# A minibinder against a 2'-5' RNA ligase family protein

Target, a 2'-5' RNA ligase family protein from Bacillota: MKATFVLLANNELENMGRRIMLEAHKKSKLGFEMARLPHHISLKQPFHIESLEEIENYFDEFVKTLKPIKVILKEVKCYPSSVFGYSSGVMVIEADKSQELQSLHKRLNEELEKIFGECKANFDGDEYIFHMTVAIGGGSFDNYEKALKLLDQQEYDIEVIFNELGLLYYDDDKITPGSYFCYKRVAIV

Starting binder, 93 residues: SDIDAGDFIDKFHEDFAKEADKKGLSNEEFEKELLKKIKENRKDFKKVSKTDEFKKAQKRFLGFTPDFDDLSDGEMLEFVMKVAYDVSFDRFI

A model of the two together, with the target as the first chain:
């Protein structure tokens, strides 16, 4: 089993992300794989868990330590990805890396390691990129580059308040459609 | 001095995938050409395969830890493709 903690999009951002997903699909038929999850910004990469109950108990206490988080969303970018091990792409909206976000990322990794053991993943750390994925798979990286150029808007400079934390759950080491979901959502007060 | 096995495999696959995308390879052609590329880079794969990280990844994705030289063509291809997929999934989903 794997899990991670995510900042969940508010209704306006969720709708914006879904409009971009639909637009990218109309331009290059990229599909709707990311509609399996609510739109989110992951606070860290997924990590192995032995017990859902134990991670849920920690999650419930962790959220109580938070206040609503301001994030600035910047530009839409695409990157190569390896869906099912073949060449593909991913489209994300990148967030500005604030001191608050980076400190939260670092704290989360340190606390999880202390309680549950080694959980730091390859892209965790000082160079972690905060992003909201709007499309993944479904087409080639060339299709992603074409879709990006044809979007009505590629650049944003919007401030969004994140006031909900999500606990994502991923089934074993097999990554298939329907093997992951947002298990729990809790308000950040 | 330790090479991160996940980073090596992900970068290797990514560099190959960019070339495959430009050539418009089918999935079948992709698999054949990737396997050929892995064999051409056997020395680097053997070096990385000695790391604990590589052995952990073998156990995770194959269910056992063979010497790299003992992997069948199908196992070698499956391993590289699954590592690359897991890296992309964990990074972007």
């Amino acid at each position: 089993m794997k899990a991670t903690f995510v900042l969940l999009a508010n209704n306006e951002l969720e709708n914006m992300g879904r409009r971009i997903m639909l637009e990218a699909h109309k331009k290059s038929k990229l599909g709707f794989e990311m509609a399996r999850l609510p739109h989110h910004i992951s606070l860290k990469q997924p990590f192995h868990i032995e017990s859902l109950e134990e991670i849920e108990n920690y999650f419930d206490e962790f959220v109580k330590t938070l206040k609503p988080i301001k994030v600035i969303l910047k530009e839409v970018k695409c990157y190569p990805s390896s869906v099912f091990g073949y060449s593909s792409g991913v489209m994300v909206i990148e967030a500005d890396k604030s001191q608050e976000l980076q400190s939260l990322h670092k704290r989360l990794n340190e606390e999880l390691e202390k309680i549950f053991g080694e959980c730091k993943a390859n892209f965790d750390g000082d160079e972690y990129i905060f992003h909201m994925t709007v499309a993944i798979g479904g087409g080639s990286f060339d299709n992603y580059e074409k879709a990006l150029k044809l979007l009505d808007q590629q650049e944003y400079d919007i401030e969004v308040i994140f006031n909900e934390l999500g606990l994502l759950y991923y089934d074993d080491d097999k990554i298939t459609p329907g093997s992951y979901f947002c298990y729990k959502r809790v308000a950040i007060v | 001095s330790d090479i991160d096995a996940g980073d090596f495999i992900d970068k290797f696959h990514e560099d190959f995938a960019k070339e495959a995308d430009k050539k418009g390879l089918s999935n079948e052609e992709f698999e054949k050409e990737l396997l050929k590329k892995i064999k051409e880079n056997r020395k680097d794969f053997k070096k990385v395969s000695k790391t604990d990280e590589f052995k952990k990844a073998q156990k995770r994705f194959l269910g056992f830890t063979p010497d790299f030289d003992d992997l069948s063509d199908g196992e070698m291809l499956e391993f590289v493709m699954k590592v690359a997929y897991d890296v992309s999934f964990d990074r972007f989903i």

The site combined strand residues of the target, including Lys2, His40, Tyr79, Val90 and Thr133, with a loop from Ser82 to Ser87 and another carrying Asn122 and Phe123. The binder laid the end of helix 4 against the strands, while helices 1, 2 and 4 met the target's Ser82 loop.

Nothing was measured in a lab: all structures and outcomes were computed predictions.

## Helix 1 and the helix 4 face

The first variant, D7K, was predicted to be strongly deleterious. Binder Asp7, on helix 1, had only grazed target Asn122, yet with lysine there the complex could not be modelled with confidence. So marginal a contact did not explain the loss.

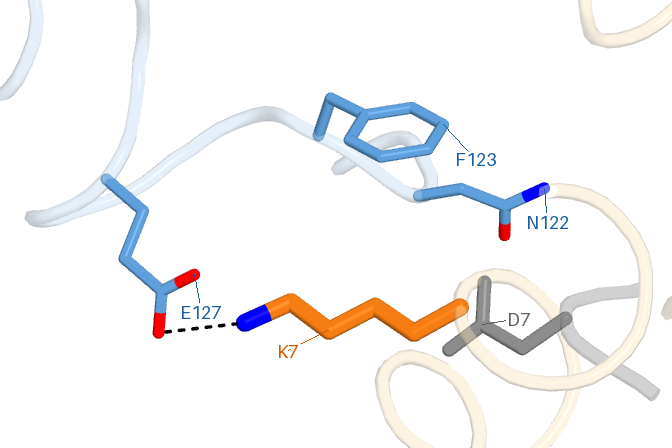
D7K near target Asn122, Phe123 and Glu127, with the old side chain gray, the new one orange and target residues blue. Each close-up shows one of several predicted models, with close polar atoms joined by dashes; the text follows the consensus of the predictions, so the two can differ.

Together, H13Y, E14D and D90T were predicted to be deleterious. Binder His13 had hydrogen-bonded to target Ser82 and the Gly85 backbone, and binder Asp90 had formed a salt bridge with target Lys2; binder Glu14 had no steady partner. No reliable pose emerged. Threonine cannot supply aspartate's charge, but the larger ring at position 13 could equally have been responsible.

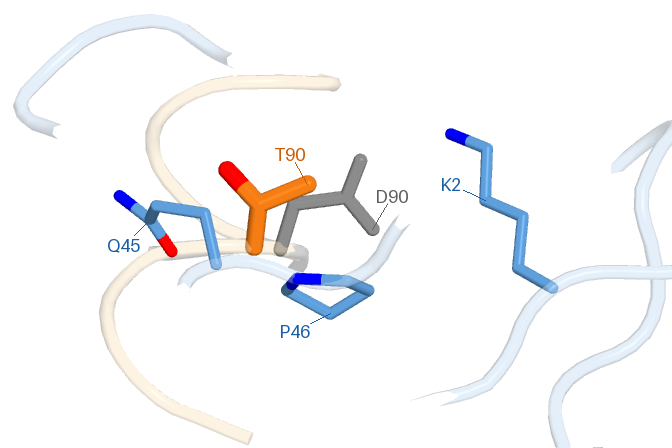
D90T beside target Lys2, Gln45 and Pro46.

The prediction for N27I, Y85L and F92W was strongly deleterious. Binder Asn27 had rested on target Tyr86, binder Tyr85 on target Val83, Phe84 and Ile175, and binder Phe92 on target Tyr79 and Val90. Tryptophan may have been too bulky for that last surface, although an uncertain pose and simultaneous changes left the cause open.

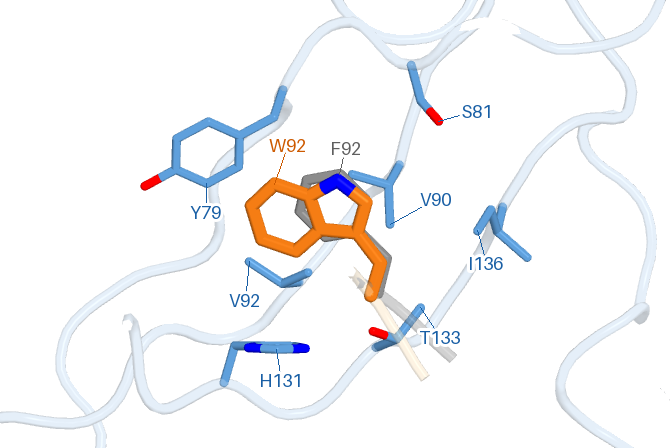
F92W among target Tyr79, Val90, His131 and Thr133.

F89S alone was predicted to be highly deleterious. The binder's Phe89 ring had projected from helix 4 against target Tyr170, Ile175 and Tyr180. A small, polar serine cannot cover such a hydrophobic patch, which probably explains why the binder lost its defined placement.

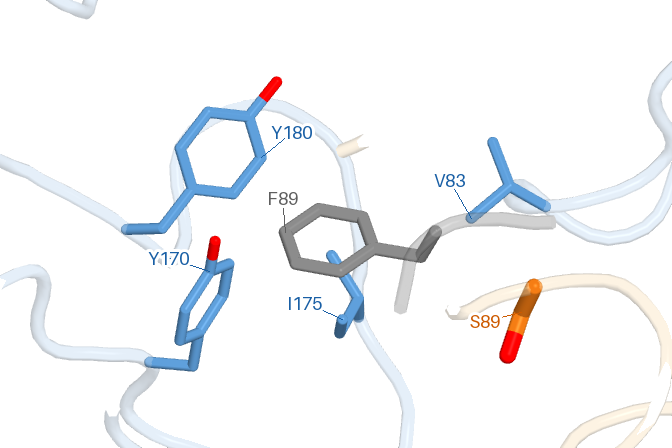
F89S with target Val83, Tyr170, Ile175 and Tyr180.

One helical turn away, D86Y was also predicted to be strongly deleterious. Binder Asp86 had paired with target Lys2 and touched target Ile175. Tyrosine removed the charge and added bulk, and either could account for the lack of a convincing complex.

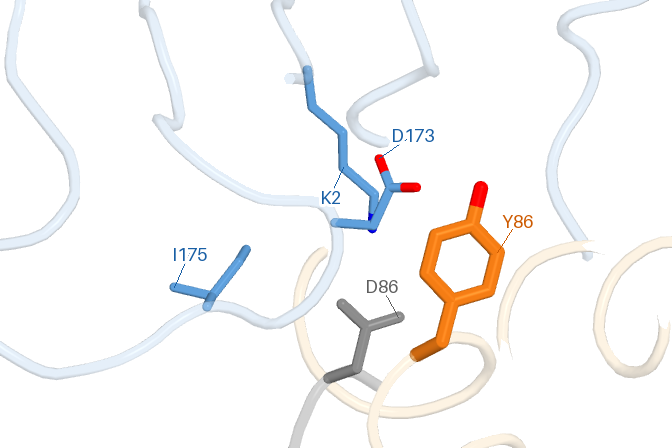
D86Y near target Lys2, Asp173 and Ile175.

## Around the target's Ser82 loop

Combining D4L, D21M and M81T was predicted to be neutral. At binder position 21, a hydrogen bond to the target's Asp142 backbone gave way to methionine packing against target Tyr86, Ser87 and Phe141. Binder Thr81, however, lost methionine's contacts with target Gly85 and Tyr86, and binder Leu4 had no steady partner. The pose shifted, bringing more of helix 1 against target Tyr86. Gains and losses may have cancelled, and the starting design remained the incumbent, the best so far.

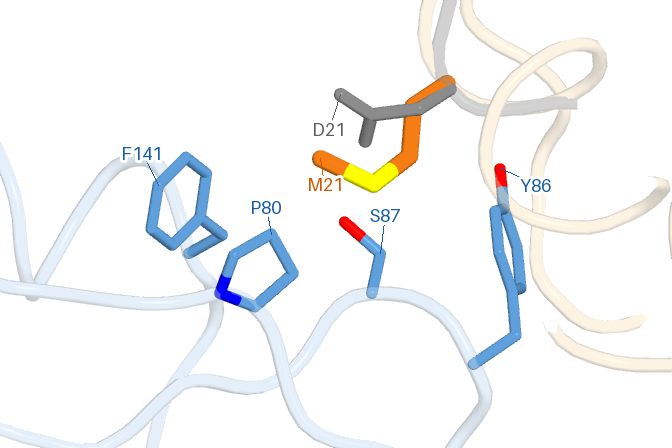
D21M with target Tyr86, Ser87 and Phe141, the old binder laid onto the new pose.

A17S, Y85D and D86E were jointly predicted to be beneficial, and this variant became the incumbent. Where binder Tyr85 had offered only packing, Asp85 hydrogen-bonded to target Ser82 and the backbone of Val83, Phe84 and Gly85. A carboxylate suits a loop that presents backbone NH groups, making this an attractive explanation, though the change was not isolated. Binder Glu86 kept the salt bridge to target Lys2, and binder Ser17 stayed against target Ser87, which gained a hydrogen bond from binder Asp21.

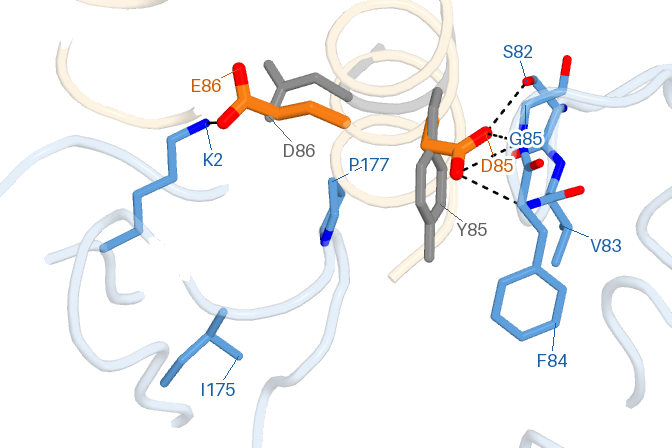
Y85D and D86E with target Lys2, Ser82, Val83, Phe84 and Gly85.

On that background, F30N was predicted to be deleterious. The new asparagine on binder helix 2 still touched target Tyr86 and added a hydrogen bond to target Ser87. Meanwhile, binder Asp21 lost its own bond to that serine, and binder His13 lost its bond to the target's Gly85 backbone. The phenylalanine may have helped hold these neighbours in position, so that a new polar contact was poor compensation.

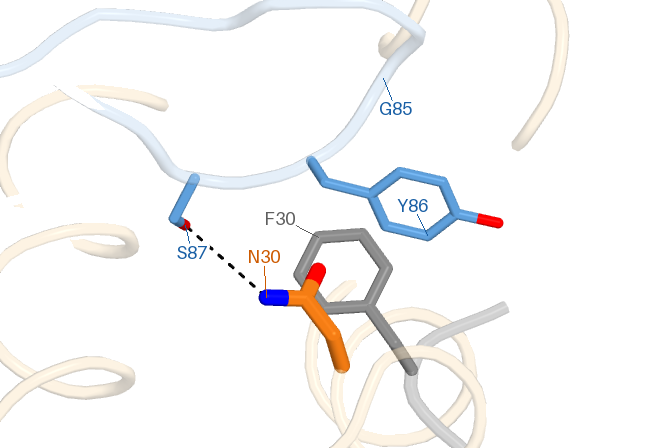
F30N beside target Gly85, Tyr86 and Ser87.

## The binder's C-terminus and the target's strands

A variant carrying N27W, F61H and I93D was predicted to be severely deleterious. In the incumbent, the binder's terminal Ile93 lay against target Leu37, Pro46 and Tyr180, its backbone bonded to target His40 and Ser42. Aspartate would put extra charge into largely nonpolar surroundings. But no trustworthy pose was obtained, and the contacts of binder Asn27 with target Tyr86 and binder Phe61 with target Pro177 may also have suffered.

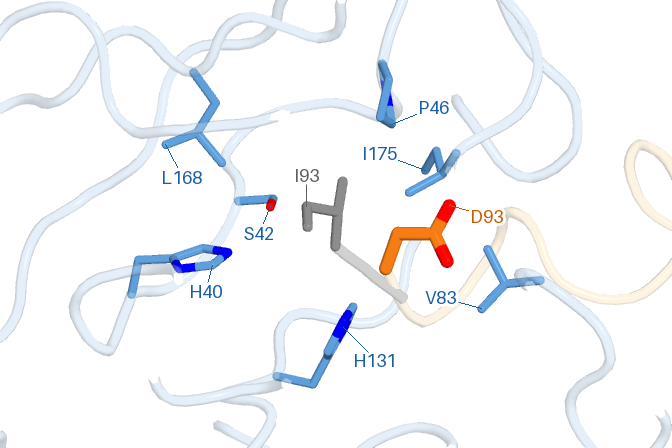
I93D among target His40, Ser42, Pro46 and His131.

For D85S, D90S and F92Y, the predicted effect was strongly deleterious. The serines removed the binder carboxylates that had engaged the target's Ser82 loop and its Lys2 and Tyr180, while tyrosine added a hydroxyl to the ring lying against target Tyr79 and Val90. Any of these could have left the binder without a settled position.

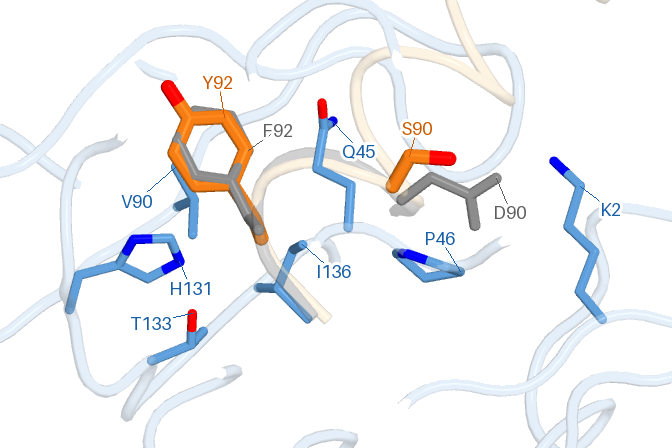
F92Y and D90S with target Lys2, Pro46, Val90 and Thr133.

S17L, E31Y and F92L were likewise predicted to be highly deleterious. Binder Ser17 had sat against target Ser87, and binder Glu31 had hydrogen-bonded to target Tyr86, so larger residues may have crowded that loop. Leucine at binder position 92 kept the hydrophobicity but gave up the flat aromatic face. The modelled complex was too uncertain to separate these possibilities.

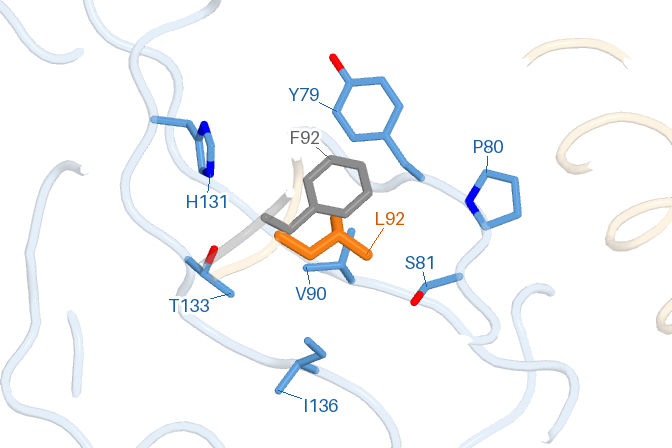
F92L among target Tyr79, Val90, Thr133 and Ile136.

The set D7S, A84L and R91D was predicted to be strongly deleterious. In the incumbent, binder Asp7 hydrogen-bonded to target Asn122, binder Ala84 just reached target Ser82, and binder Arg91 leaned on target Phe123. Arginine can lie along an aromatic ring in a way that short, anionic aspartate cannot, though without a dependable pose, crowding by leucine or a lost hydrogen bond was also plausible.

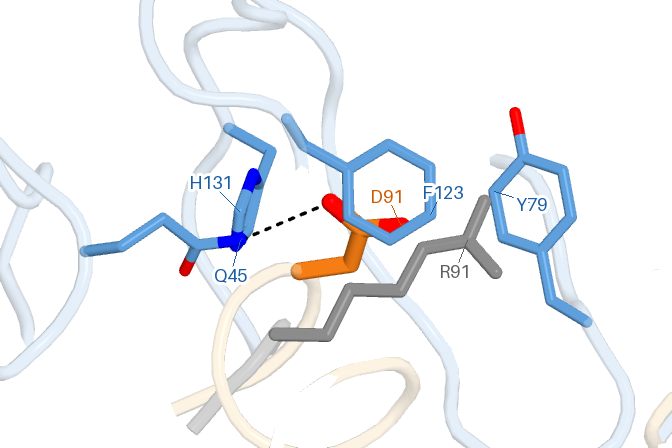
R91D near target Gln45, Tyr79, Phe123 and His131.

## The target's Phe123 loop and the rim

D10L was predicted to be beneficial and was carried forward. Binder Asp10 had made no lasting contact, whereas leucine reached from helix 1 to target Phe123. Covering that ring with a nonpolar side chain was the likeliest source of the gain. Elsewhere, binder Asp4 gained a hydrogen bond to target Asn122, and binder Arg60 no longer sat near the like charge of target Lys2, although some packing against target Pro177 was lost.

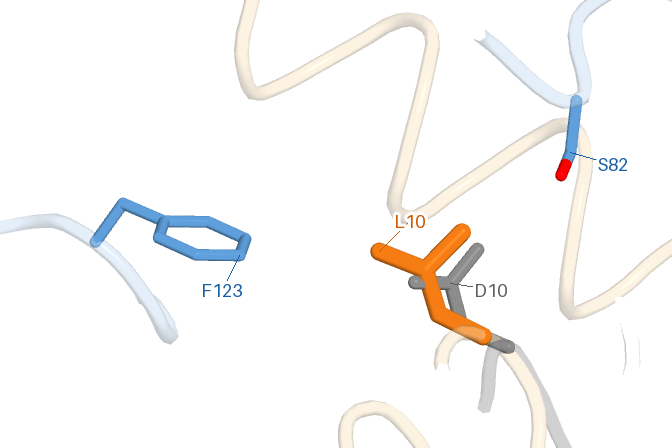
D10L with target Ser82 and Phe123.

Next, D7K, N27E and R60K were together predicted to be beneficial, giving a new incumbent. Binder Lys7 formed a salt bridge with target Glu127, bonded to the target's Asn122 backbone and lay against target Phe123. Binder Lys60 paired with target Asp172, despite approaching target Lys2, and binder Glu27 stayed on target Tyr86. D7K alone had been strongly deleterious in the starting design, so context evidently mattered. Perhaps binder Leu10 now steadied helix 1 against this loop, but no variant tested that directly.

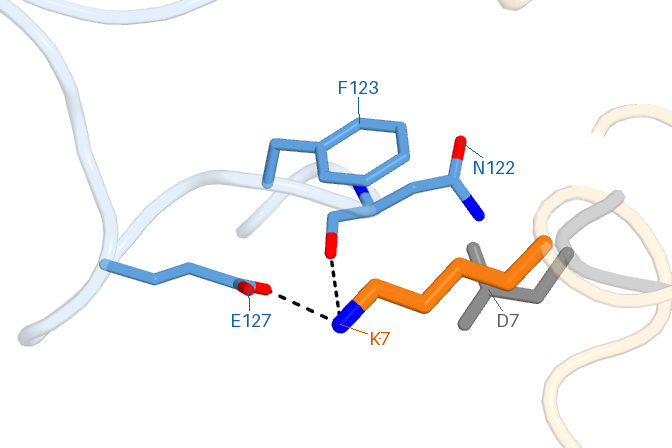
D7K beside target Asn122, Phe123 and Glu127.

With H13Q, D90I and F92N, the prediction was strongly deleterious. These changes replaced the binder's histidine at the target's Ser82 loop, an acid paired with target Lys2, and the ring against target Tyr79 and Val90. No credible pose remained. Putting a nonpolar residue at a charged contact and a polar one at a hydrophobic contact probably mismatched both.

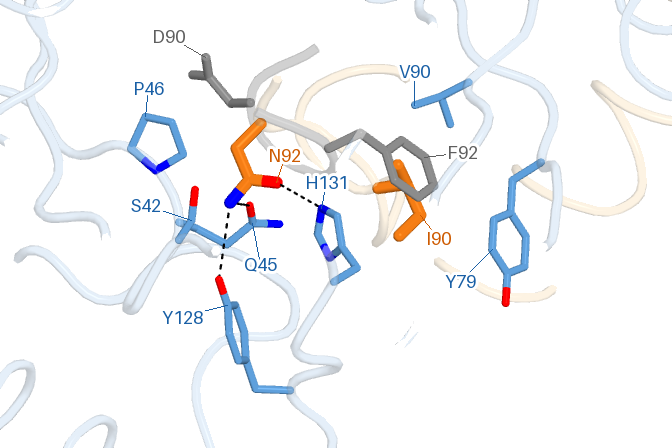
F92N and D90I with target Gln45, Pro46, Tyr79 and Val90.

The reversion E27N was predicted to be neutral, so the incumbent kept Glu27. Either side chain rested against target Tyr86, and only the packing of binder Asp4 against target Asn122 was lost. The earlier joint gain therefore probably came from D7K, R60K or both.

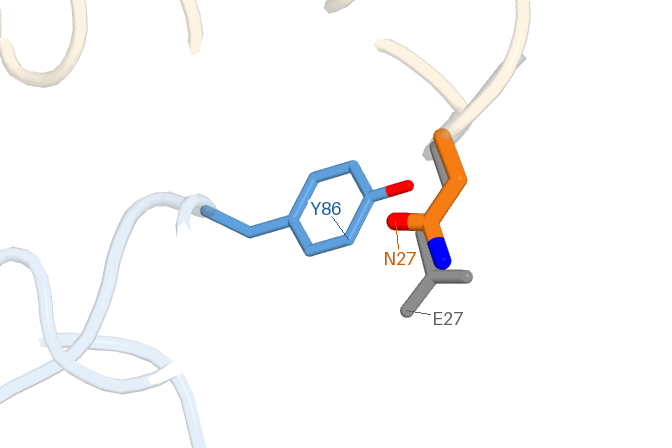
E27N against target Tyr86.

## The whole interface

The best design carried D7K, D10L, A17S, N27E, R60K, Y85D and D86E. It ranked far above the start, with a confidently predicted interface.

Final binder: SDIDAGKFILKFHEDFSKEADKKGLSEEEFEKELLKKIKENRKDFKKVSKTDEFKKAQKKFLGFTPDFDDLSDGEMLEFVMKVADEVSFDRFI

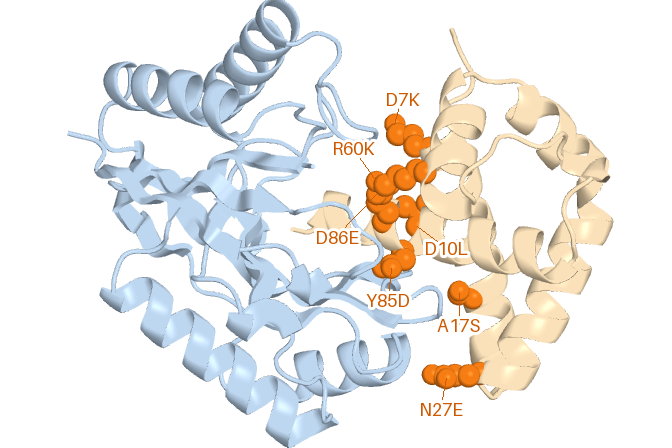
The final complex, with the target pale blue, the binder pale orange and side chains that differ from the start as orange spheres.

The predictions favored a binder anchored by a hydrophobic C-terminal end. Binder Phe89, finally against target Val83, Ile136 and Tyr180, had the clearest support. Every replacement of binder Phe92 fared badly, as did those of Arg91 and Ile93, though always alongside other changes. Around this anchor, the favored designs had acids at binder positions 86 and 90 facing target Lys2, with aspartate or glutamate serving at 86.

At the target's Ser82 loop, the predictions favored binder His13 and Asp85 as hydrogen-bonding partners, neither tested alone, and phenylalanine at binder position 30 against target Tyr86. At target Phe123 they favored leucine at binder position 10, while lysine at 7 suited only the later background. Binder position 27 accepted asparagine or glutamate. They argued against trading the contact phenylalanines for small polar residues, and against replacing the acids near target Lys2 with uncharged side chains.